# Shaping an antibody interface against a DUF3081 family protein

The target is a DUF3081 family protein, or possibly one domain of it.

Target sequence: MDNKLTIKEFLRVFDCVRSSGKLLDNRYVLDEISAWHDYDGYTCWLGYKDVTVTLMFHGSLKIEFDKSSNYSDFTNQCLAMITANHSVKES

The binder is an antibody Fv, with residues numbered sequentially along its heavy and light chains.

Starting design: VH: EVQLVESGAEVKKPGASVKVSCKASGYTVGDHEITWVRQAPGQGLEWMGWIFSKKDLINYAQRLQGRVTMTTDTSTSTAYMELRSLRSDDTAVYYCARSPVREAFLRPNAEYPWGQGTLVTVSS VL: DIQMTQSPSSLSASVGDRVTITCRASQSDNSILNWYQQKPGKAPKLLISAAFLLQSGVPSRFSGSGSGTDFTLTISSLQPDDFATYYCQQDYNGVLTFGQGTKLEIK

The predicted pose of the binder on its target:
Amino acid sequence: MDNKLTIKEFLRVFDCVRSSGKLLDNRYVLDEISAWHDYDGYTCWLGYKDVTVTLMFHGSLKIEFDKSSNYSDFTNQCLAMITANHSVKES
Amino acid sequence: EVQLVESGAEVKKPGASVKVSCKASGYTVGDHEITWVRQAPGQGLEWMGWIFSKKDLINYAQRLQGRVTMTTDTSTSTAYMELRSLRSDDTAVYYCARSPVREAFLRPNAEYPWGQGTLVTVSS
Amino acid sequence: DIQMTQSPSSLSASVGDRVTITCRASQSDNSILNWYQQKPGKAPKLLISAAFLLQSGVPSRFSGSGSGTDFTLTISSLQPDDFATYYCQQDYNGVLTFGQGTKLEIK
Repeated sequence: MDNKLTIKEFLRVFDCVRSSGKLLDNRYVLDEISAWHDYDGYTCWLGYKDVTVTLMFHGSLKIEFDKSSNYSDFTNQCLAMITANHSVKES
Repeated sequence: EVQLVESGAEVKKPGASVKVSCKASGYTVGDHEITWVRQAPGQGLEWMGWIFSKKDLINYAQRLQGRVTMTTDTSTSTAYMELRSLRSDDTAVYYCARSPVREAFLRPNAEYPWGQGTLVTVSS
Repeated sequence: DIQMTQSPSSLSASVGDRVTITCRASQSDNSILNWYQQKPGKAPKLLISAAFLLQSGVPSRFSGSGSGTDFTLTISSLQPDDFATYYCQQDYNGVLTFGQGTKLEIK
């Protein structure tokens, strides 16, 4: 529960989901993680079950969930995704 | 293609004000954040502030609070930065820049240009 | 104000060299770091956003890495076009701070 997703981790997951996911109803989806953004790209979101993580305009991450187990699953899946999939833009 | 073109060089006396314009083409100026940065001769980059008119948000560097005003005019697609009560250490090249999104890959063809710079010289 | 410490302040290198420039941020949590290149008499150019995202049109010899408070810009094989001044820039809750710059000169 106490492991906080960092902005760098958020952005790596977002890149993975956008690059490798399917576009469904204006959201990219990969491995049950959804990713979407506002029209200008300065605010963006990751979703997983009841978990919503918002990268706020010039702000930090806002993390919302009802069940802490869903957040734990989300963070574990994010770390696994980062480890397995490298962002194309890093090289 | 996105471009930012700034107004011409200015010579000012201490105590005066300067207003630098930054005309955006290829997009509507209020639809993206504009950052203003200055660079004194032989020195590094100094952030002055940013403005995002569509979100009604502005943030100024603390050292410039009270002396700087940033605005946009969407009808002419132009951003403005006004610096008041000028001092000799305000002598610098003043840049406007289209701020990068945090997910640059969201806009694979997006450009984050800078204006060409406006030299403002403050001398007695 | 938040401080950014860039190292080294200047560097001499030859074409083909591997060059590493570092930037230390005063805050580690919830910040974004960008890298800019500036050639004499020109406006800065964004190279890398968010520590690792290479901008369109930037050669692949440029890469960014790091986390927490320590970030690195690497040029894997220096080219003549790469002699410039490099700046890191942090965004912490809407307050932007530039490092003091690293001047990369031909040896």

The site combines a helical face, including target Ile7, Leu11, Phe14 and Asp15, with neighbouring strands and two loops, one carrying Asp40, Gly41 and Tyr42, the other Phe57 and His58. All structures and outcomes here are computed, and none has been measured experimentally.

## 1. Heavy L57T

Heavy Leu57, in CDR-H2, rests against target Phe57. Within the binder, L57T leaves predicted affinity about the same and is not kept. The smaller threonine only grazes Phe57, suggesting that this contact contributes little.

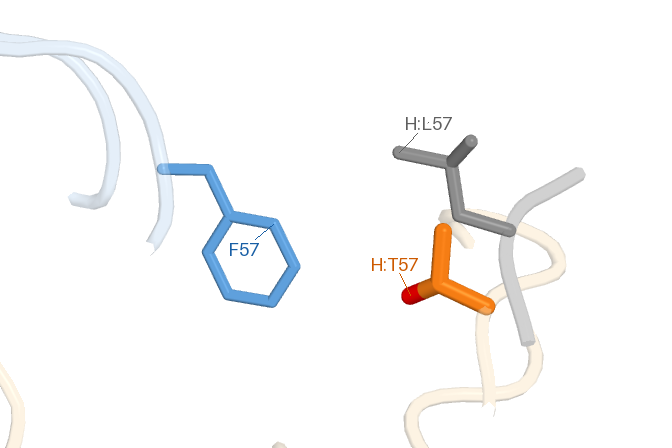
Heavy L57T beside target Phe57, with the old side chain gray, the new one orange and target residues blue. Here and below, any dashes link polar atoms that lie close in one sampled model; the discussion ignores those that don't recur across predictions.

## 2. Heavy L57M/E103I

Heavy Leu57 changes again, together with CDR-H3 Glu103, which lies against target Leu11, Phe14 and Cys44. Compared with the starting design, L57M/E103I is predicted to enhance affinity and becomes the best design so far.

Met57 still touches target Phe57, while Ile103 meets Phe14, His37, Gly41 and Cys44. Removing a charge from these largely nonpolar surroundings plausibly helps, even as heavy Lys55 loses its salt bridges, but neither mutation is tested alone.

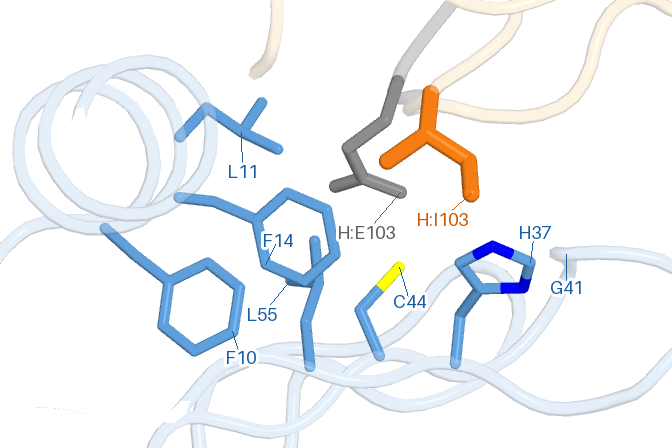
Heavy E103I among target Leu11, Phe14, His37, Gly41 and Cys44.

## 3. Light L53F

Light Leu53, in CDR-L2, touches target Leu11 and Asp15. If L53F goes ahead, the best design so far is expected to be outperformed, so the mutation is kept. Phenylalanine holds both contacts and adds target Arg12. Its broad ring probably covers more of the helical face.

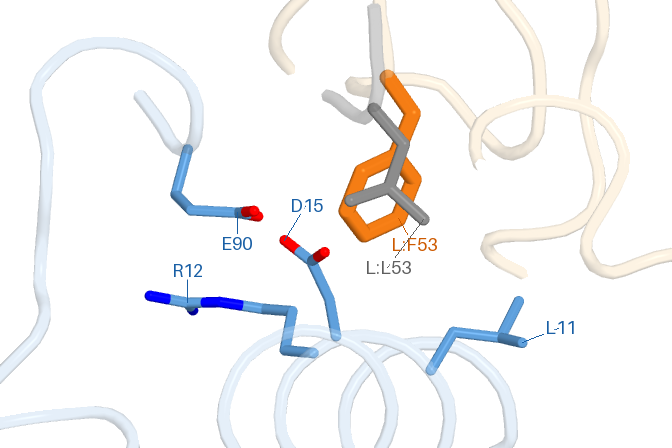
Light L53F beside target Leu11, Arg12 and Asp15.

## 4. Light D91R

Light Asp91, in CDR-L3, hydrogen-bonds to target His58. With D91R, the binder's predicted rank falls far below the best design so far. No reliable pose emerges, so the new contacts are unknown. Replacing a short hydrogen-bond acceptor with a long cation probably deprives His58 of a suitable partner.

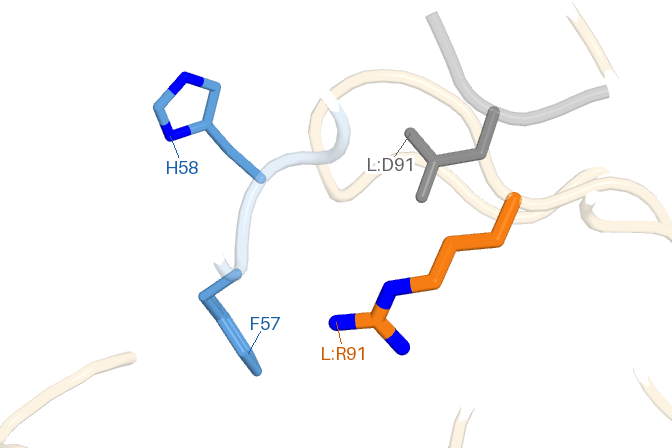
Light D91R near target Phe57 and His58.

## 5. Heavy S99R/L106F

In CDR-H3, Ser99 only brushes target Tyr42 and Phe57, while Leu106 lies on Phe14 and Arg18. Introduced into the binder, S99R/L106F severely compromises modelled affinity and is discarded.

Arg99 hydrogen-bonds with target Tyr42, Phe57 and His58, and Phe106 touches Phe14 and Asp15, while heavy Arg107 lets go of target Asp40. These contacts do not readily explain so large a decline: extra hydrogen bonds are no guarantee of a better design.

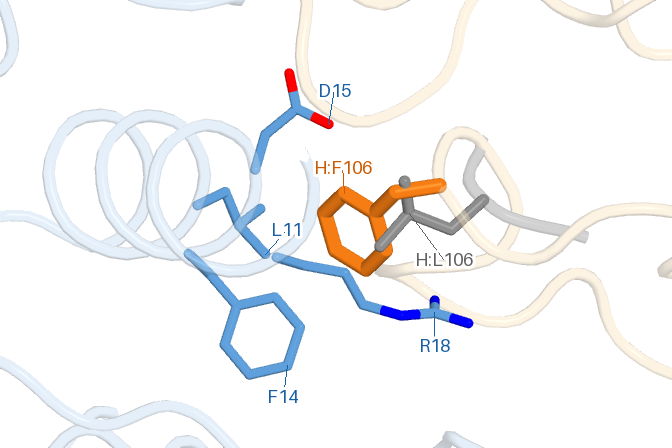
Heavy L106F near target Leu11, Phe14, Asp15 and Arg18.

## 6. Heavy S99I and light I32Y

This mutant replaces the lightly engaged heavy Ser99 and CDR-L1 Ile32, which touches target Ile7. The pair sharply decreases predicted affinity and is dropped. The complex cannot be placed with confidence. Both replacements tried at heavy 99 are bulkier than serine, hinting at limited room, but each has a companion mutation that could be responsible.

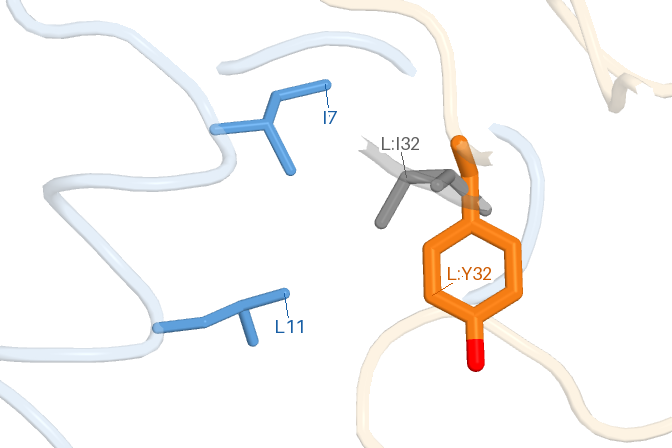
Light I32Y beside target Ile7 and Leu11.

## 7. Heavy E33V

Heavy Glu33, in CDR-H1, hydrogen-bonds to target His58, makes a backbone hydrogen bond with Tyr42 and touches Phe57. E33V is predicted to reduce affinity greatly and is rejected.

Valine lies against Tyr42 and Phe57 without either bond, and light Asp91 also loses its bond to His58. The two acidic side chains appear to anchor this histidine together, a role that nonpolar contact cannot fill.

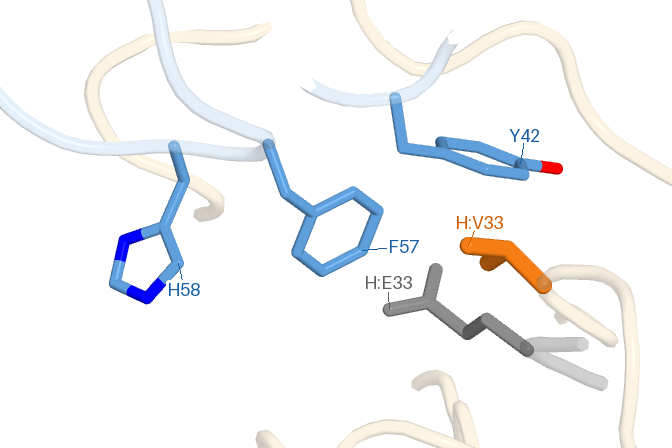
Heavy E33V among target Tyr42, Phe57 and His58.

## 8. Heavy V101N/R102L/L106I

In CDR-H3, Val101 touches target Gly41 and Tyr42, Arg102 touches Leu55 and bonds to the Gly59 backbone, and Leu106 rests on Phe14 and Arg18. V101N/R102L/L106I is expected to outperform the best design so far, and takes its place.

The pose shifts. Asn101 bonds to the target Asp40 backbone. Leu102 settles among Leu11, Cys44, Leu55, Met56 and Phe57, with a backbone-to-backbone bond to Gly41, and Ile106 covers Leu11, Phe14 and Asp15. Matching a polar side chain to exposed backbone and nonpolar ones to a hydrophobic patch probably helps, though the credit cannot be divided.

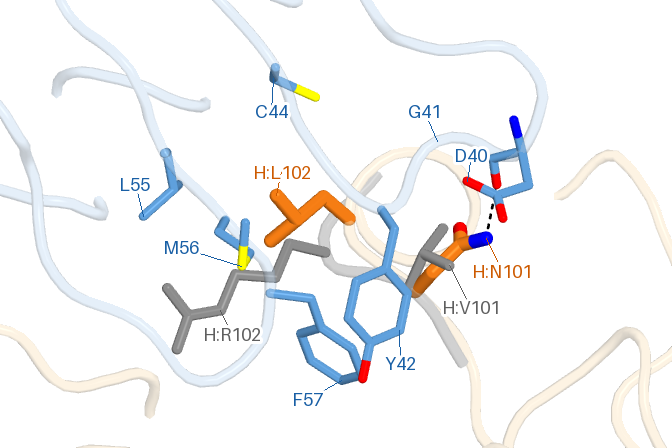
Heavy R102L and V101N with target Asp40, Gly41, Tyr42, Cys44, Leu55, Met56 and Phe57.

## 9. Heavy I34L/N109D

Neither heavy Ile34, in CDR-H1, nor Asn109, in CDR-H3, makes steady contact with the target. With I34L/N109D, the binder likely ranks below the best design so far, which stays. The replacements also lack steady contacts, but heavy Glu33 loses a hydrogen bond to target Tyr42. The effect may be indirect, through loop shape.

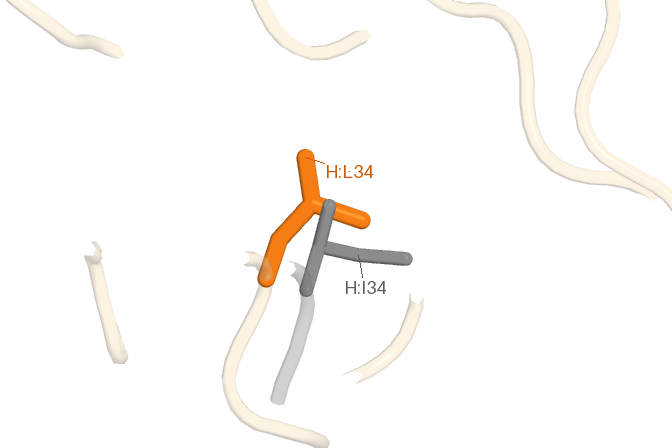
Heavy I34L, with no target residue close enough to draw.

## 10. Heavy F52L and light I32Q/F53Y

Heavy Phe52, in CDR-H2, touches target Tyr42. Light Ile32 touches target Ile7, and light Phe53 spans Leu11, Arg12 and Asp15. Together, the mutations leave computed affinity badly compromised and are set aside.

Heavy Leu52 still meets Tyr42, but light Gln32 disengages, and light Tyr53 gives up Leu11 and Arg12 while bonding to Asp15. Lost nonpolar cover on the helical face is a plausible cause.

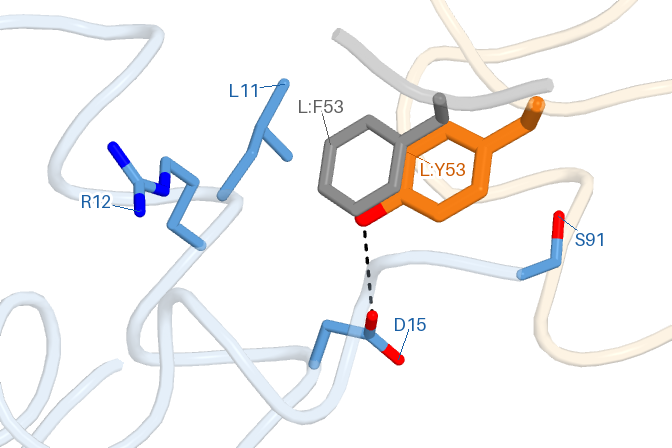
Light F53Y beside target Leu11, Arg12 and Asp15.

## 11. Heavy H32R/F52L and light D29S

Heavy Phe52 sits against target Tyr42, while heavy His32 and light Asp29, each in its chain's first CDR, have no steady target contact. This combination increases predicted affinity and becomes the best design so far.

Arg32 reaches target Asp40 and bonds to its backbone, Leu52 keeps Tyr42, and Ser29 stays uninvolved. The long hydrogen-bond donor may secure the loop, though its effect is not isolated. Since heavy F52L is tolerated here, the light mutations become the likelier explanation for mutant 10.

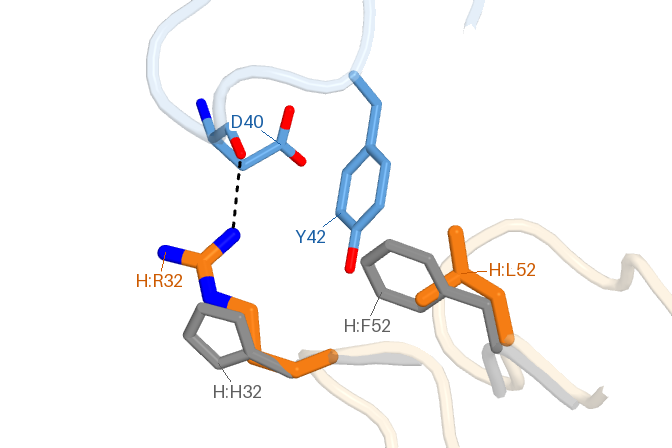
Heavy F52L and H32R beside target Asp40 and Tyr42.

## 12. Heavy R32G/I106P/R107G

Heavy Arg32 holds target Asp40, and Ile106 covers Leu11, Phe14 and Asp15. Arg107, also in CDR-H3, forms a salt bridge with Asp15 and a hydrogen bond with Ser19. R32G/I106P/R107G is predicted to reduce affinity drastically and is not kept.

Gly32 just skims target Tyr42, Pro106 scarcely reaches Arg18, and Gly107 has no steady partner. Polar bonds and packing vanish together, and glycine and proline may also disturb the loops.

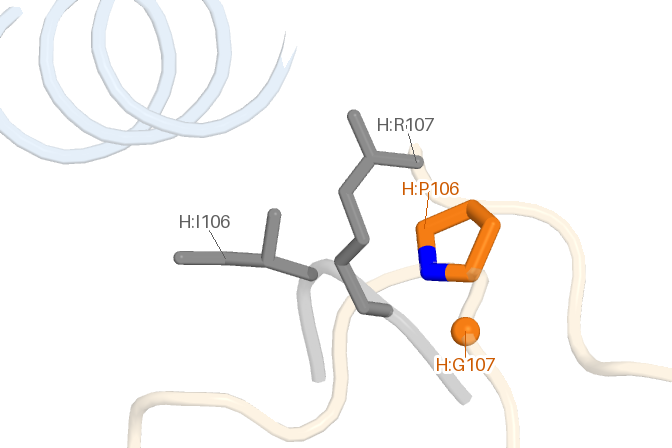
Heavy I106P and R107G, with the old binder laid onto the new pose and no target residue near enough to draw.

## 13. Heavy I103L and light F52L

Heavy Ile103 touches target Phe14 and His37, while light Phe52, in CDR-L2, lies along Lys8 and Arg12. If this pair goes ahead, the best design so far is expected to remain the better binder, so it stays.

Heavy Leu103 keeps its partners and adds Arg18 and Gly41, whereas light Leu52 retains only Arg12. Losing the ring against Lys8 may be the cost, or leucine may fit less well at 103.

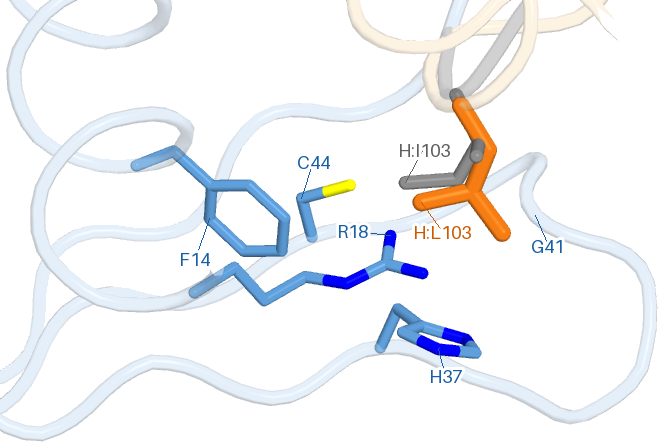
Heavy I103L among target Phe14, Arg18, His37, Gly41 and Cys44.

## 14. Heavy I103Y and light F53H

Heavy Ile103 contacts target Phe14 and His37, and light Phe53 covers Leu11, Arg12 and Asp15. With both mutations, the binder likely ranks far below the best design so far, and they are dropped.

The pose moves: Tyr103 now meets target Leu11, Gly41 and Cys44, and His53 has no steady contact. Tyrosine may be too bulky, and histidine, like tyrosine earlier at light 53, may be too polar.

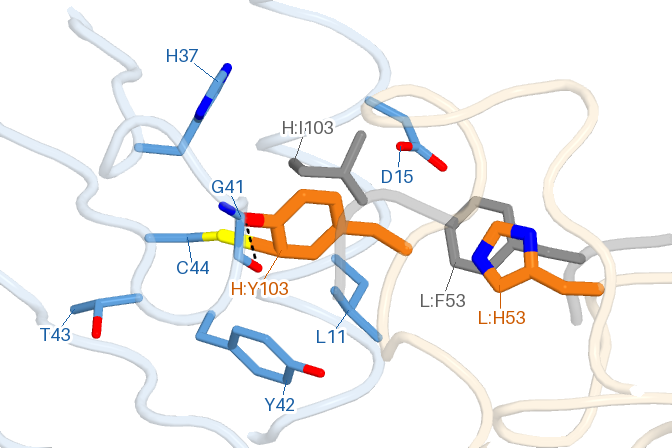
Heavy I103Y and light F53H with target Leu11, Asp15, His37, Gly41 and Cys44.

## 15. Heavy L102W and light D91Y

Heavy Leu102 nestles against target Thr43, Cys44, Leu55 and Phe57 and bonds to Gly41 through its backbone. Light Asp91 bonds to target His58. Introduced together, the mutations give a much poorer modelled affinity and are rejected.

Trp102 spreads widely, reaching target Ile7, Leu11 and His58, but Tyr91 merely leans on His58, and heavy Arg32 loses its bond to Asp40. As with D91R, removing the aspartate probably hurts, although crowding by tryptophan could contribute.

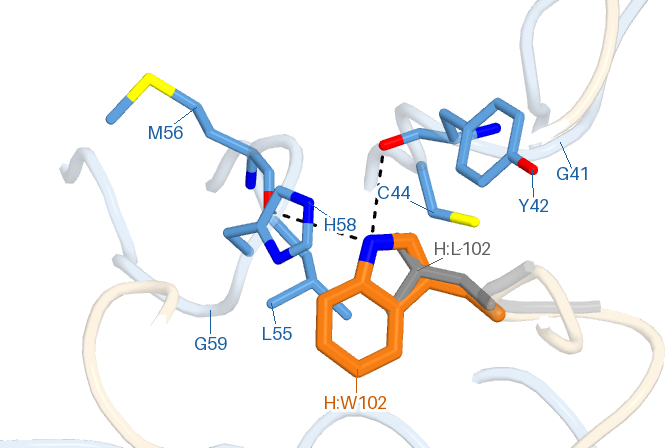
Heavy L102W among target Gly41, Tyr42, Cys44, Leu55, Met56 and His58.

## 16. Heavy E33L and light A50G/A51I

Heavy Glu33 bonds with target Tyr42 and His58. In CDR-L2, Ala50 grazes target Lys8 and Leu11, and Ala51 grazes Lys8. The three changes greatly decrease predicted affinity and are discarded.

Gly50 hardly touches Leu11, and Ile51 presses on Lys8. Leu33 keeps the backbone bond with Tyr42 but loses His58. The echo of E33V points to the missing carboxylate, without clearing the light mutations.

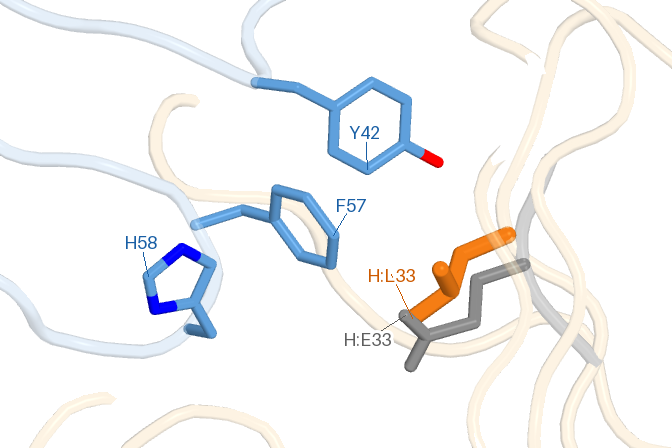
Heavy E33L beside target Tyr42, Phe57 and His58.

## What the target wants from a binder

The overall best is mutant 11, carrying heavy H32R/F52L/L57M/V101N/R102L/E103I/L106I and light D29S/L53F. It has a confidently modelled interface and is predicted to bind far better than the starting design.

Final design: VH: EVQLVESGAEVKKPGASVKVSCKASGYTVGDREITWVRQAPGQGLEWMGWILSKKDMINYAQRLQGRVTMTTDTSTSTAYMELRSLRSDDTAVYYCARSPNLIAFIRPNAEYPWGQGTLVTVSS VL: DIQMTQSPSSLSASVGDRVTITCRASQSSNSILNWYQQKPGKAPKLLISAAFFLQSGVPSRFSGSGSGTDFTLTISSLQPDDFATYYCQQDYNGVLTFGQGTKLEIK

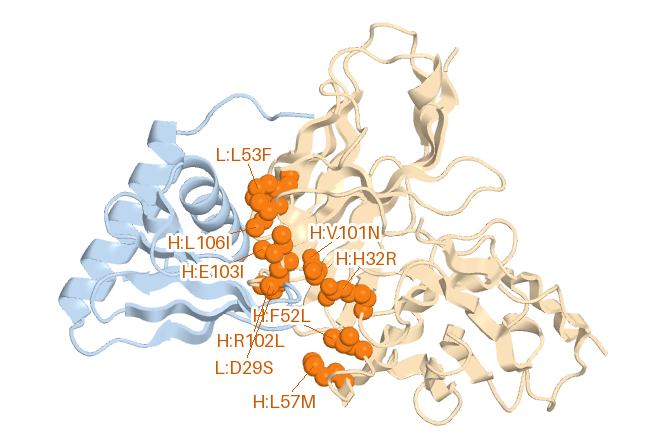
The final complex, with the target pale blue, the binder pale orange and side chains that differ from the start as orange spheres.

The predictions favor acidic side chains at heavy 33 and light 91 to hold target His58, and a phenylalanine at light 53 across target Leu11, Arg12 and Asp15. These preferences have the firmest support, since single mutations test them.

Evidence from combined mutations favors medium-sized aliphatic residues at heavy 102, 103 and 106, facing the hydrophobic surface around target Leu11, Phe14, Cys44 and Leu55. Around that core, the favored design uses hydrogen-bond donors at heavy 32 and 101 for the target Asp40 backbone, heavy Arg107 for Asp15, and light Ile32 and Phe52 on the helical face.

The predictions argue against removing either His58 partner and, less certainly, against enlarging heavy 99, putting large aromatics at heavy 102, 103 or 106, or making light 32 and 53 more polar. Additional contacts are a poor guide when they come at the expense of these pairings.